Notes on a minibinder for a Mut7-C RNAse domain protein

The starting design is a 63-residue minibinder with two helices, set against a Mut7-C RNAse domain-containing protein from Nitrososphaerota. Every structure and binding outcome here is a model's prediction, not a measurement.

Target sequence: MNTRPNFVIDSMLGNLAKKLRILGYDSKYFSTIEDDKLVLIAKNEKRVIITKDEQLAKNAEKQNIMCVLIRGNDELEQVVQINSKIKLGQFSVDTDSSYCIECNGNLEQVEKFRIIGKVPEGVLEREKKFWMCNACKKIYWEGTHFQKLQEFAARLNDRMN

Starting binder: QEPPDFPGDAAEREEAERFWRRNLRLRRELRELIRERGPGDPALRRRLREAEDALRALRGPSF

The binder's first helix lies along the target's Gly117 to Gly122 stretch and reaches target Thr144. Its second helix ends beside the target strand around Ile139. An N-terminal loop rests on target His145, and the C-terminal Phe63 touches target Ile22 and Ile101. All swaps are in the binder, and each variant is built on and compared with the template, the best design so far.

1. Proline 7 to tryptophan with serine 62 to threonine scores above the starting design. Pro7 packs only on target His145, whereas the broad indole also covers Ile22, Ile101 and Leu149, plausibly burying more nonpolar surface. Ser62 has no lasting contact, but Thr62 packs on target Trp141 and hydrogen-bonds to its backbone. Both swaps enter the template.

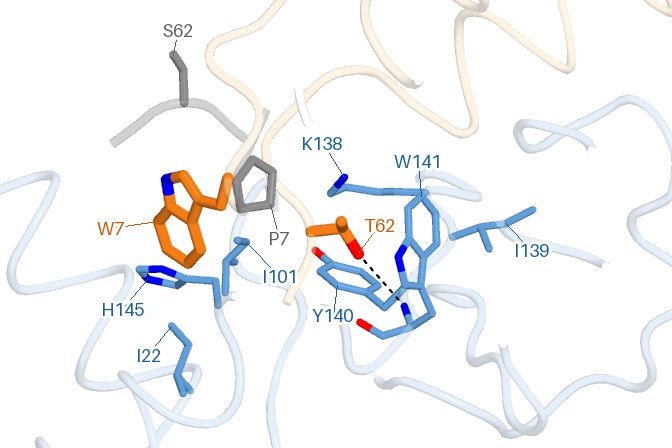
Trp7 and Thr62 near target Ile22, Ile101, Trp141 and His145, with the old binder overlaid on the new pose, old side chains gray, new ones orange and target residues blue. Dashes in these pictures mark polar contacts in a single prediction; the text goes by what most predictions agree on, which may be fewer bonds.

2. Aspartate 9 to histidine with proline 61 to tyrosine scores far below the template. His9 keeps the backbone hydrogen bond to target Thr144, but Tyr61 loses proline's backbone bond to target Lys138 and only grazes the surface. Proline's rigidity may help shape the binder's tail.

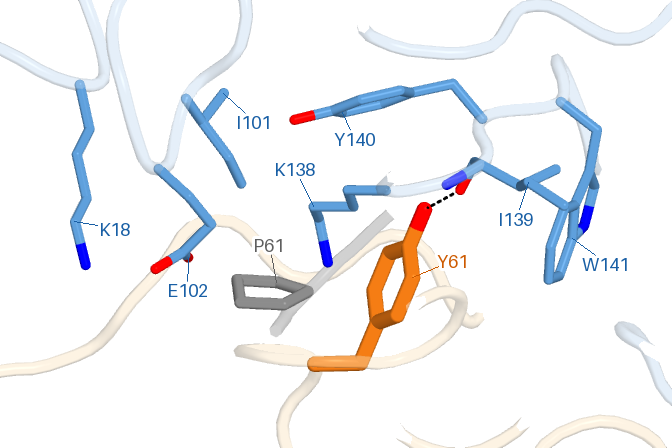
Proline 61 to tyrosine, beside target Lys138 and Trp141.

3. With arginine 22 to serine and phenylalanine 63 to tyrosine, the variant scores far below the template. Binder position 22 gives up its salt bridge to target Glu121. Tyr63 hydrogen-bonds to target Ser98 but loses Ile101 and a backbone bond with Phe146, so the hydroxyl may fit this largely nonpolar pocket awkwardly.

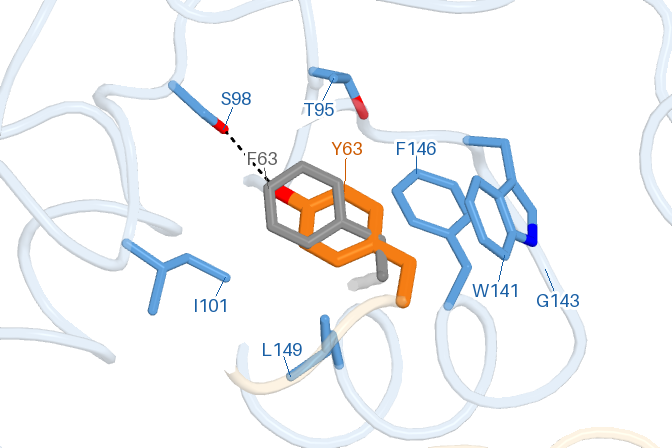
Phenylalanine 63 to tyrosine, among target Thr95, Ser98, Ile101 and Phe146.

4. Arginine 56 to leucine plus alanine 57 to lysine scores below the template. Arg56 packs on target Cys136 and Lys137, while the shorter leucine just brushes Cys136. Lys57 keeps alanine's contacts and adds target Met132. Lost packing, or a positive charge beside target Lys118, could be the cost.

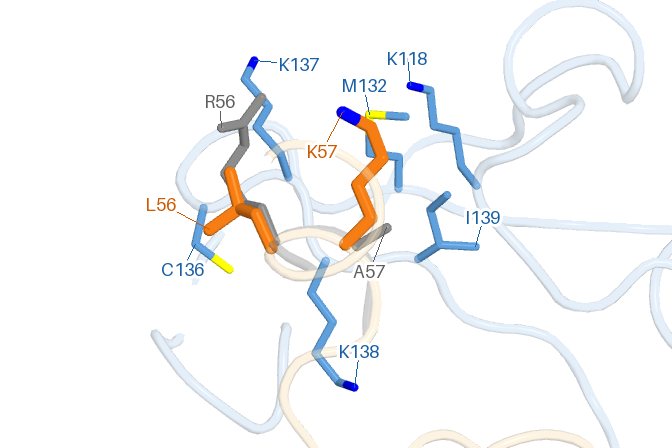
Arginine 56 to leucine and alanine 57 to lysine, near target Lys118, Met132, Cys136 and Lys137.

5. Pairing aspartate 9 to serine with phenylalanine 63 to tyrosine scores well below the template. Ser9 still bonds to target Thr144 through its backbone but stops packing there. Tyr63 loses target Thr95, Ser98 and Ile101. Two poor variants now share this tyrosine, though neither isolates it.

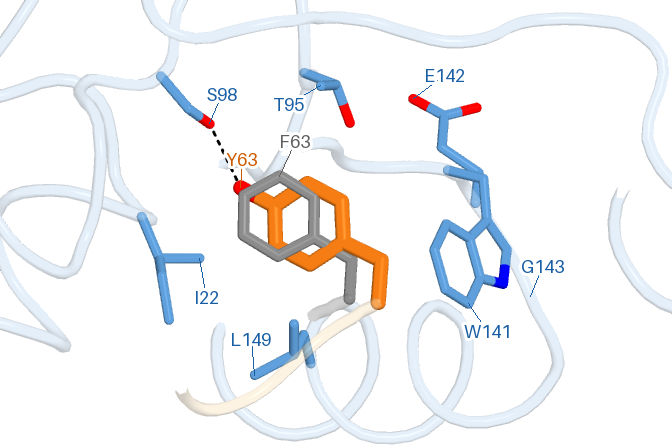
Phenylalanine 63 to tyrosine, near target Ile22, Thr95, Ser98 and Leu149.

6. Aspartate 9 to glutamate and phenylalanine 63 to valine together score far below the template. Glu9 preserves both interactions with target Thr144, while Val63 holds no stable contact. The vacated pocket is the likelier explanation, as valine has little of phenylalanine's reach.

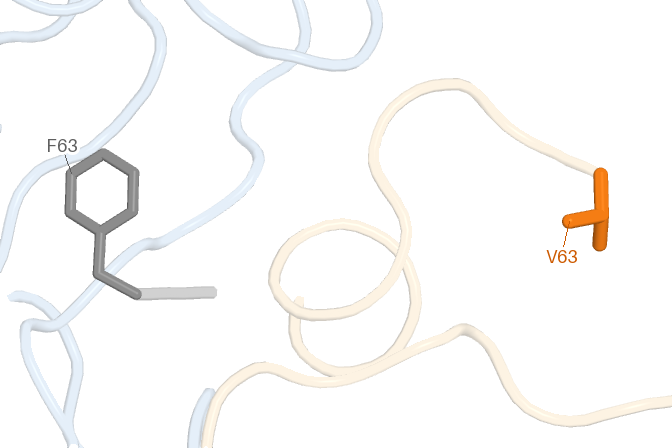
Phenylalanine 63 to valine, with the old binder overlaid on the new pose and no target residue near enough to draw.

7. The variant carrying tryptophan 7 to tyrosine and proline 61 to valine scores far below the template. The smaller ring retains only target His145. Val61 finds target Ile101, Glu102 and Tyr140, but backbone bonds from binder residues 60, 61 and 63 disappear, suggesting a displaced tail.

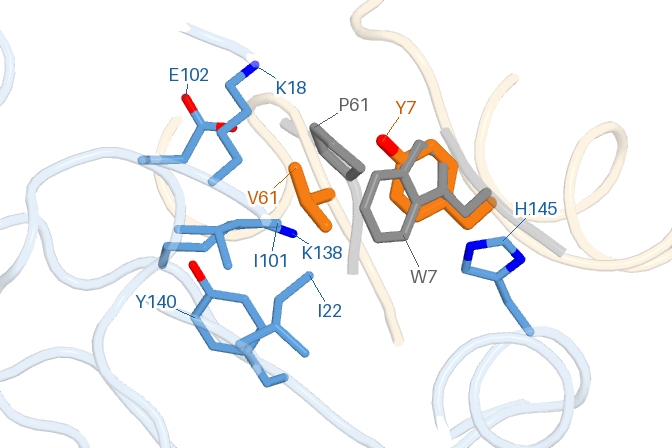
Tryptophan 7 to tyrosine and proline 61 to valine, near target Ile101, Glu102, Tyr140 and His145.

8. Arginine 56 to tryptophan with phenylalanine 63 to valine also scores far below the template. Trp56 hydrogen-bonds to the backbone of target Cys136 but leaves Lys137. Val63 merely skims target Phe146, Leu149 and their neighbours, again appearing too short for the pocket.

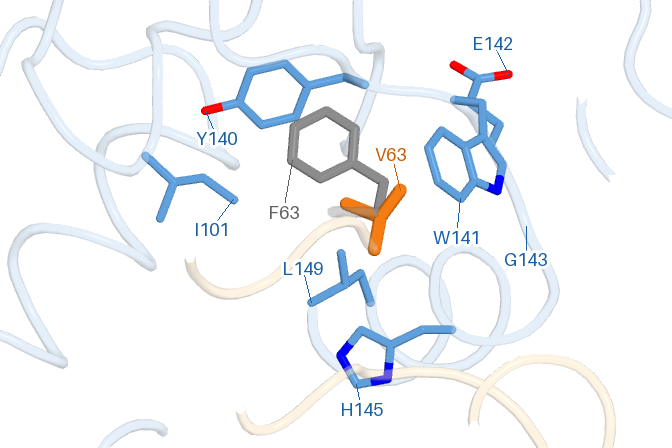
Phenylalanine 63 to valine, near target Trp141, His145 and Leu149.

9. Alanine 16 to leucine with phenylalanine 63 to leucine scores above the template. Ala16 hardly reaches target Pro120, whereas Leu16 packs on it and on Trp141, probably filling a nonpolar gap. Leu63 keeps much of the pocket packing, and its backbone now bonds with target Trp141 and Gly143 instead of Phe146. Both swaps carry forward, despite binder Arg22 losing its salt bridge.

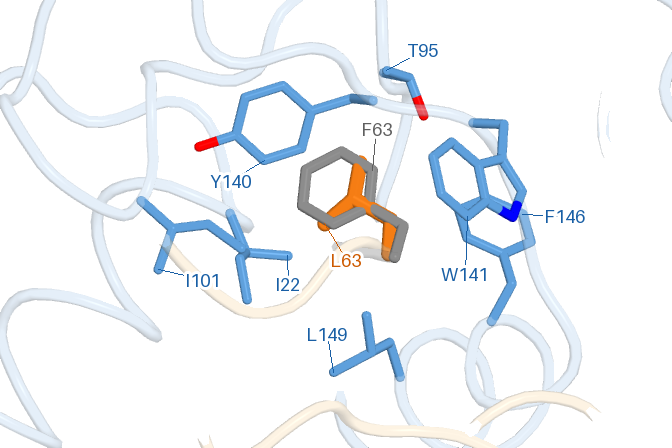
Phenylalanine 63 to leucine, among target Ile22, Thr95, Ile101, Phe146 and Leu149.

10. Phenylalanine 19 to leucine plus arginine 59 to isoleucine scores far below the template. In the template, Phe19 covers target Lys118, Val119 and Pro120, and Arg59 lies against target Glu102 and Lys138. The variant has no reliable pose, so the damage cannot be assigned to either swap.

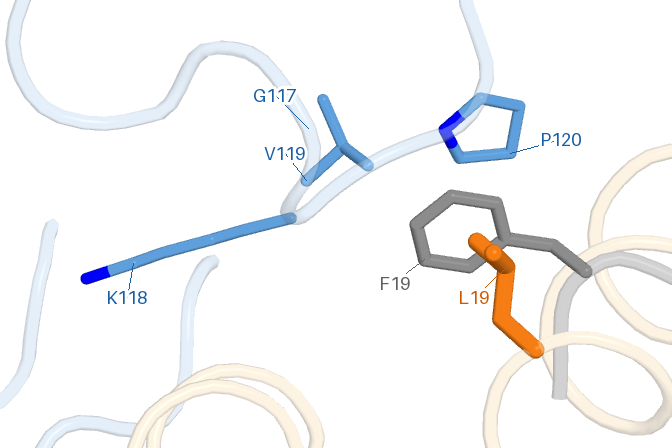
Phenylalanine 19 to leucine, beside target Lys118, Val119 and Pro120.

11. Changing glutamate 12 to lysine and leucine 58 to glutamine gives a variant that scores far below the template. Its placement is uncertain. Lysine cannot accept hydrogen bonds as Glu12 can at target Trp141 and Thr144, and glutamine brings a polar group where Leu58 packs on target Val119 and Trp141. Either could matter.

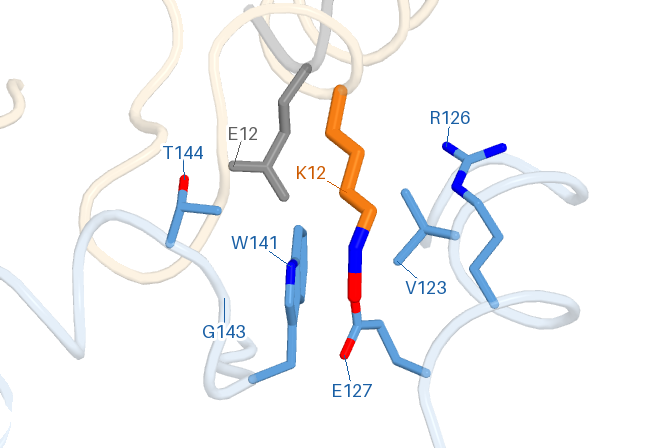
Glutamate 12 to lysine, near target Glu127, Trp141 and Thr144.

12. Aspartate 9 to isoleucine with glutamate 15 to tryptophan scores well below the template. No dependable binding arrangement emerges. Asp9 sits on target Thr144, and Glu15 packs on target Pro120 and forms a salt bridge with Arg126, which an uncharged indole cannot replace.

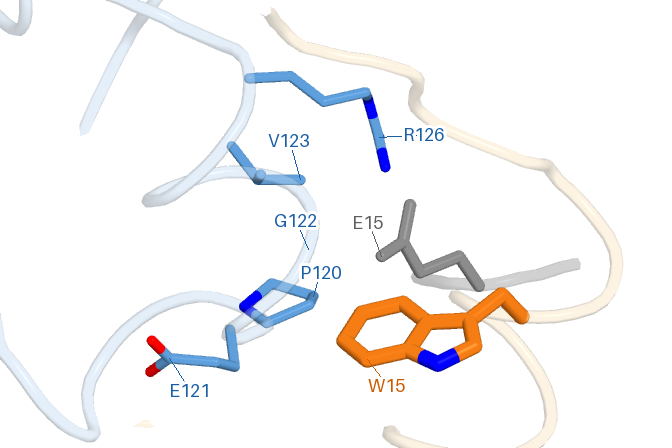
Glutamate 15 to tryptophan, overlaid on the earlier design's pose near target Pro120 and Arg126.

13. Glutamate 12 to leucine and arginine 56 to tyrosine score far below the template as a pair. Leu12 only grazes target Thr144 and has no polar group to keep the hydrogen bonds there and at Trp141, a likely cost. Tyr56 packs on target Cys136 instead of Lys137.

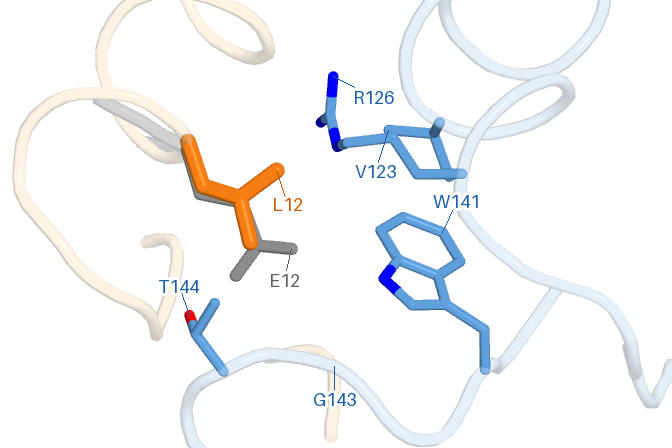
Glutamate 12 to leucine, near target Arg126, Trp141 and Thr144.

14. A variant with glutamate 12 to arginine, alanine 57 to valine, leucine 58 to valine and arginine 59 to glutamine scores far below the template. Its pose is too uncertain to read. The swaps disturb both the hydrogen-bonding glutamate and the residues meeting target Lys138, Ile139 and Trp141. Glu12 lies near the like-charged target Glu127, yet neither variant reversing its charge helps.

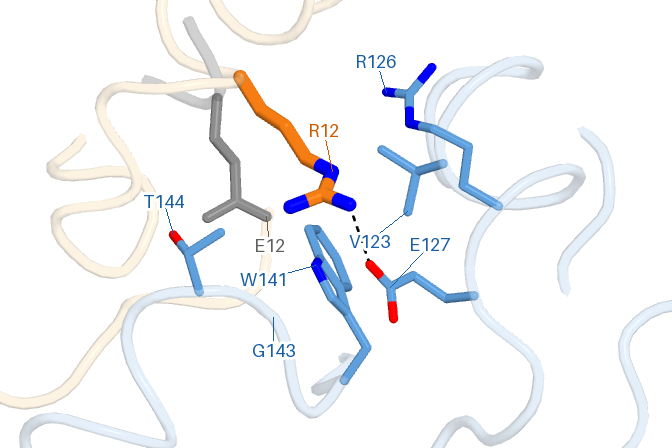
Glutamate 12 to arginine, near target Arg126, Glu127 and Thr144.

15. Alanine 10 to proline, leucine 16 to tyrosine, leucine 58 to serine and threonine 62 to phenylalanine together score far below the template. Position 10 stays out of contact. The other three all lose their packing on target Trp141, and Phe62 cannot make threonine's hydrogen bond. Larger rings seem no substitute for a close fit here.

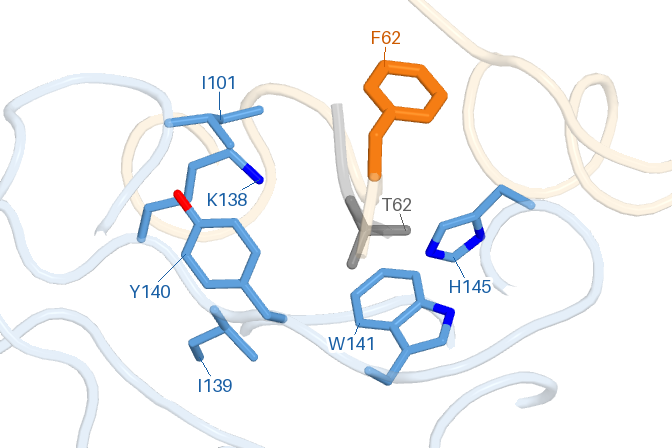
Threonine 62 to phenylalanine, near target Ile101, Lys138, Trp141 and His145.

16. With glycine 8 to tyrosine and proline 61 to methionine, the design scores far below the template. Tyr8 packs on target Trp141 and His145, where glycine makes little contact. Met61 packs on target Lys138 but loses the backbone bond. Glycine and proline may support loop shapes that added packing cannot make up for.

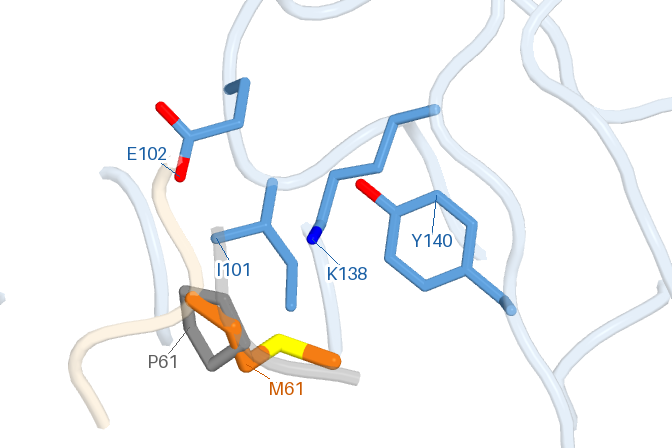
Proline 61 to methionine, beside target Glu102, Lys138 and Tyr140.

17. Tryptophan 7 to asparagine plus leucine 63 to histidine scores far below the template. Asn7 keeps only target His145, and His63 has no persistent contact. Both polar replacements abandon target Ile22, Ile101 and Leu149, consistent with that patch preferring hydrophobic partners.

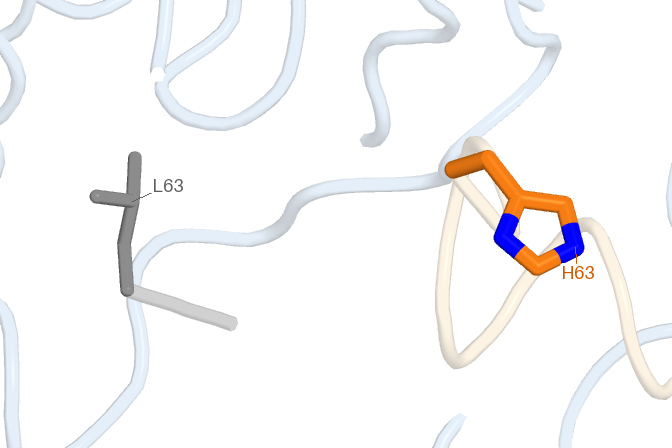
Leucine 63 to histidine, with the old binder overlaid on the new pose and no target residue within drawing range.

18. Leucine 24 to alanine, isoleucine 34 to valine, leucine 58 to methionine and leucine 63 to phenylalanine jointly score above the template. Binder positions 24 and 34 remain clear of the target. The longer, flexible Met58 adds target Pro120 to Val119 and Trp141. Phe63 keeps leucine's backbone bonds and extends to target Ser98, Leu107 and Tyr140. Fuller packing plausibly explains the gain, and all four swaps join the template.

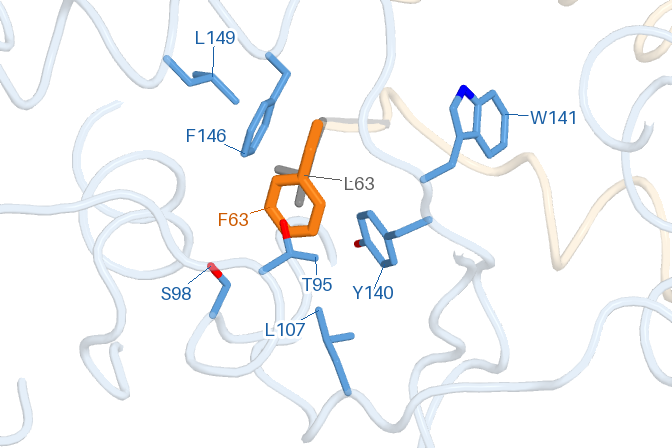
Leucine 63 to phenylalanine, among target Ser98, Leu107, Tyr140 and Phe146.

19. Tryptophan 7 to proline, alanine 51 to valine, methionine 58 to leucine and threonine 62 to alanine score far below the template in combination. Position 51 makes no contact either way. Pro7 retains only target His145, Leu58 and Ala62 retain only target Trp141, and threonine's hydrogen bond is gone. The thinner interface probably accounts for the drop.

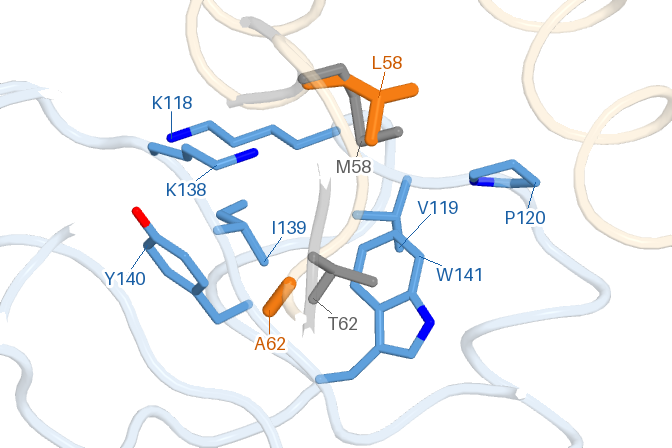
Methionine 58 to leucine and threonine 62 to alanine, near target Val119, Pro120, Tyr140 and Trp141.

The best design overall is variant 18, which scores far above the start and has a confidently predicted interface. It differs from the start by Trp7, Leu16, Ala24, Val34, Met58 and Thr62.

Final binder: QEPPDFWGDAAEREELERFWRRNARLRRELRELVRERGPGDPALRRRLREAEDALRAMRGPTF

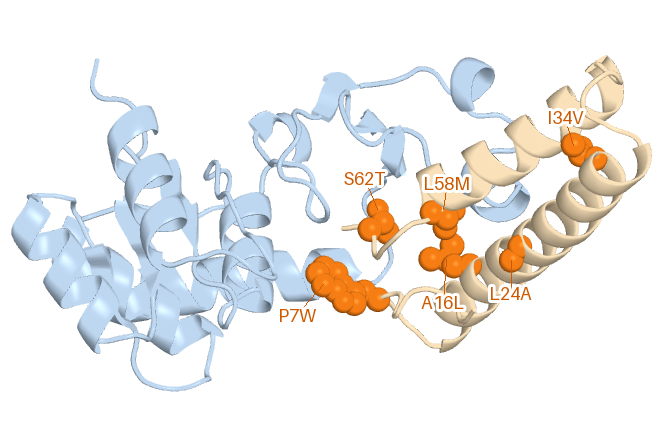
The final complex, with the target pale blue, the binder pale orange and side chains that differ from the start as orange spheres.

Swaps always come in groups here, so preferences at single positions are inferred. The predictions favor covering two nonpolar areas. Around target Ile22, Ile101, Phe146 and Leu149, they favor tryptophan at binder position 7 and phenylalanine or leucine at 63. Around target Val119, Pro120 and Trp141, they favor Leu16, Phe19 and methionine or leucine at 58.

The favored polar contacts are binder Glu12 with target Trp141 and Thr144, Glu15 with Arg126, and Thr62 with the Trp141 backbone. Binder Ala57, Gly60 and Pro61 hold the target's Lys138 and Ile139 through backbone bonds, flanked by the long side chains of binder Arg56 and Arg59.

The predictions argue against smaller residues at binder position 7, tyrosine, valine or histidine at 63, and polar residues at 58. They also disfavor replacing Glu12 or Pro61, and trading backbone hydrogen bonds for extra bulk.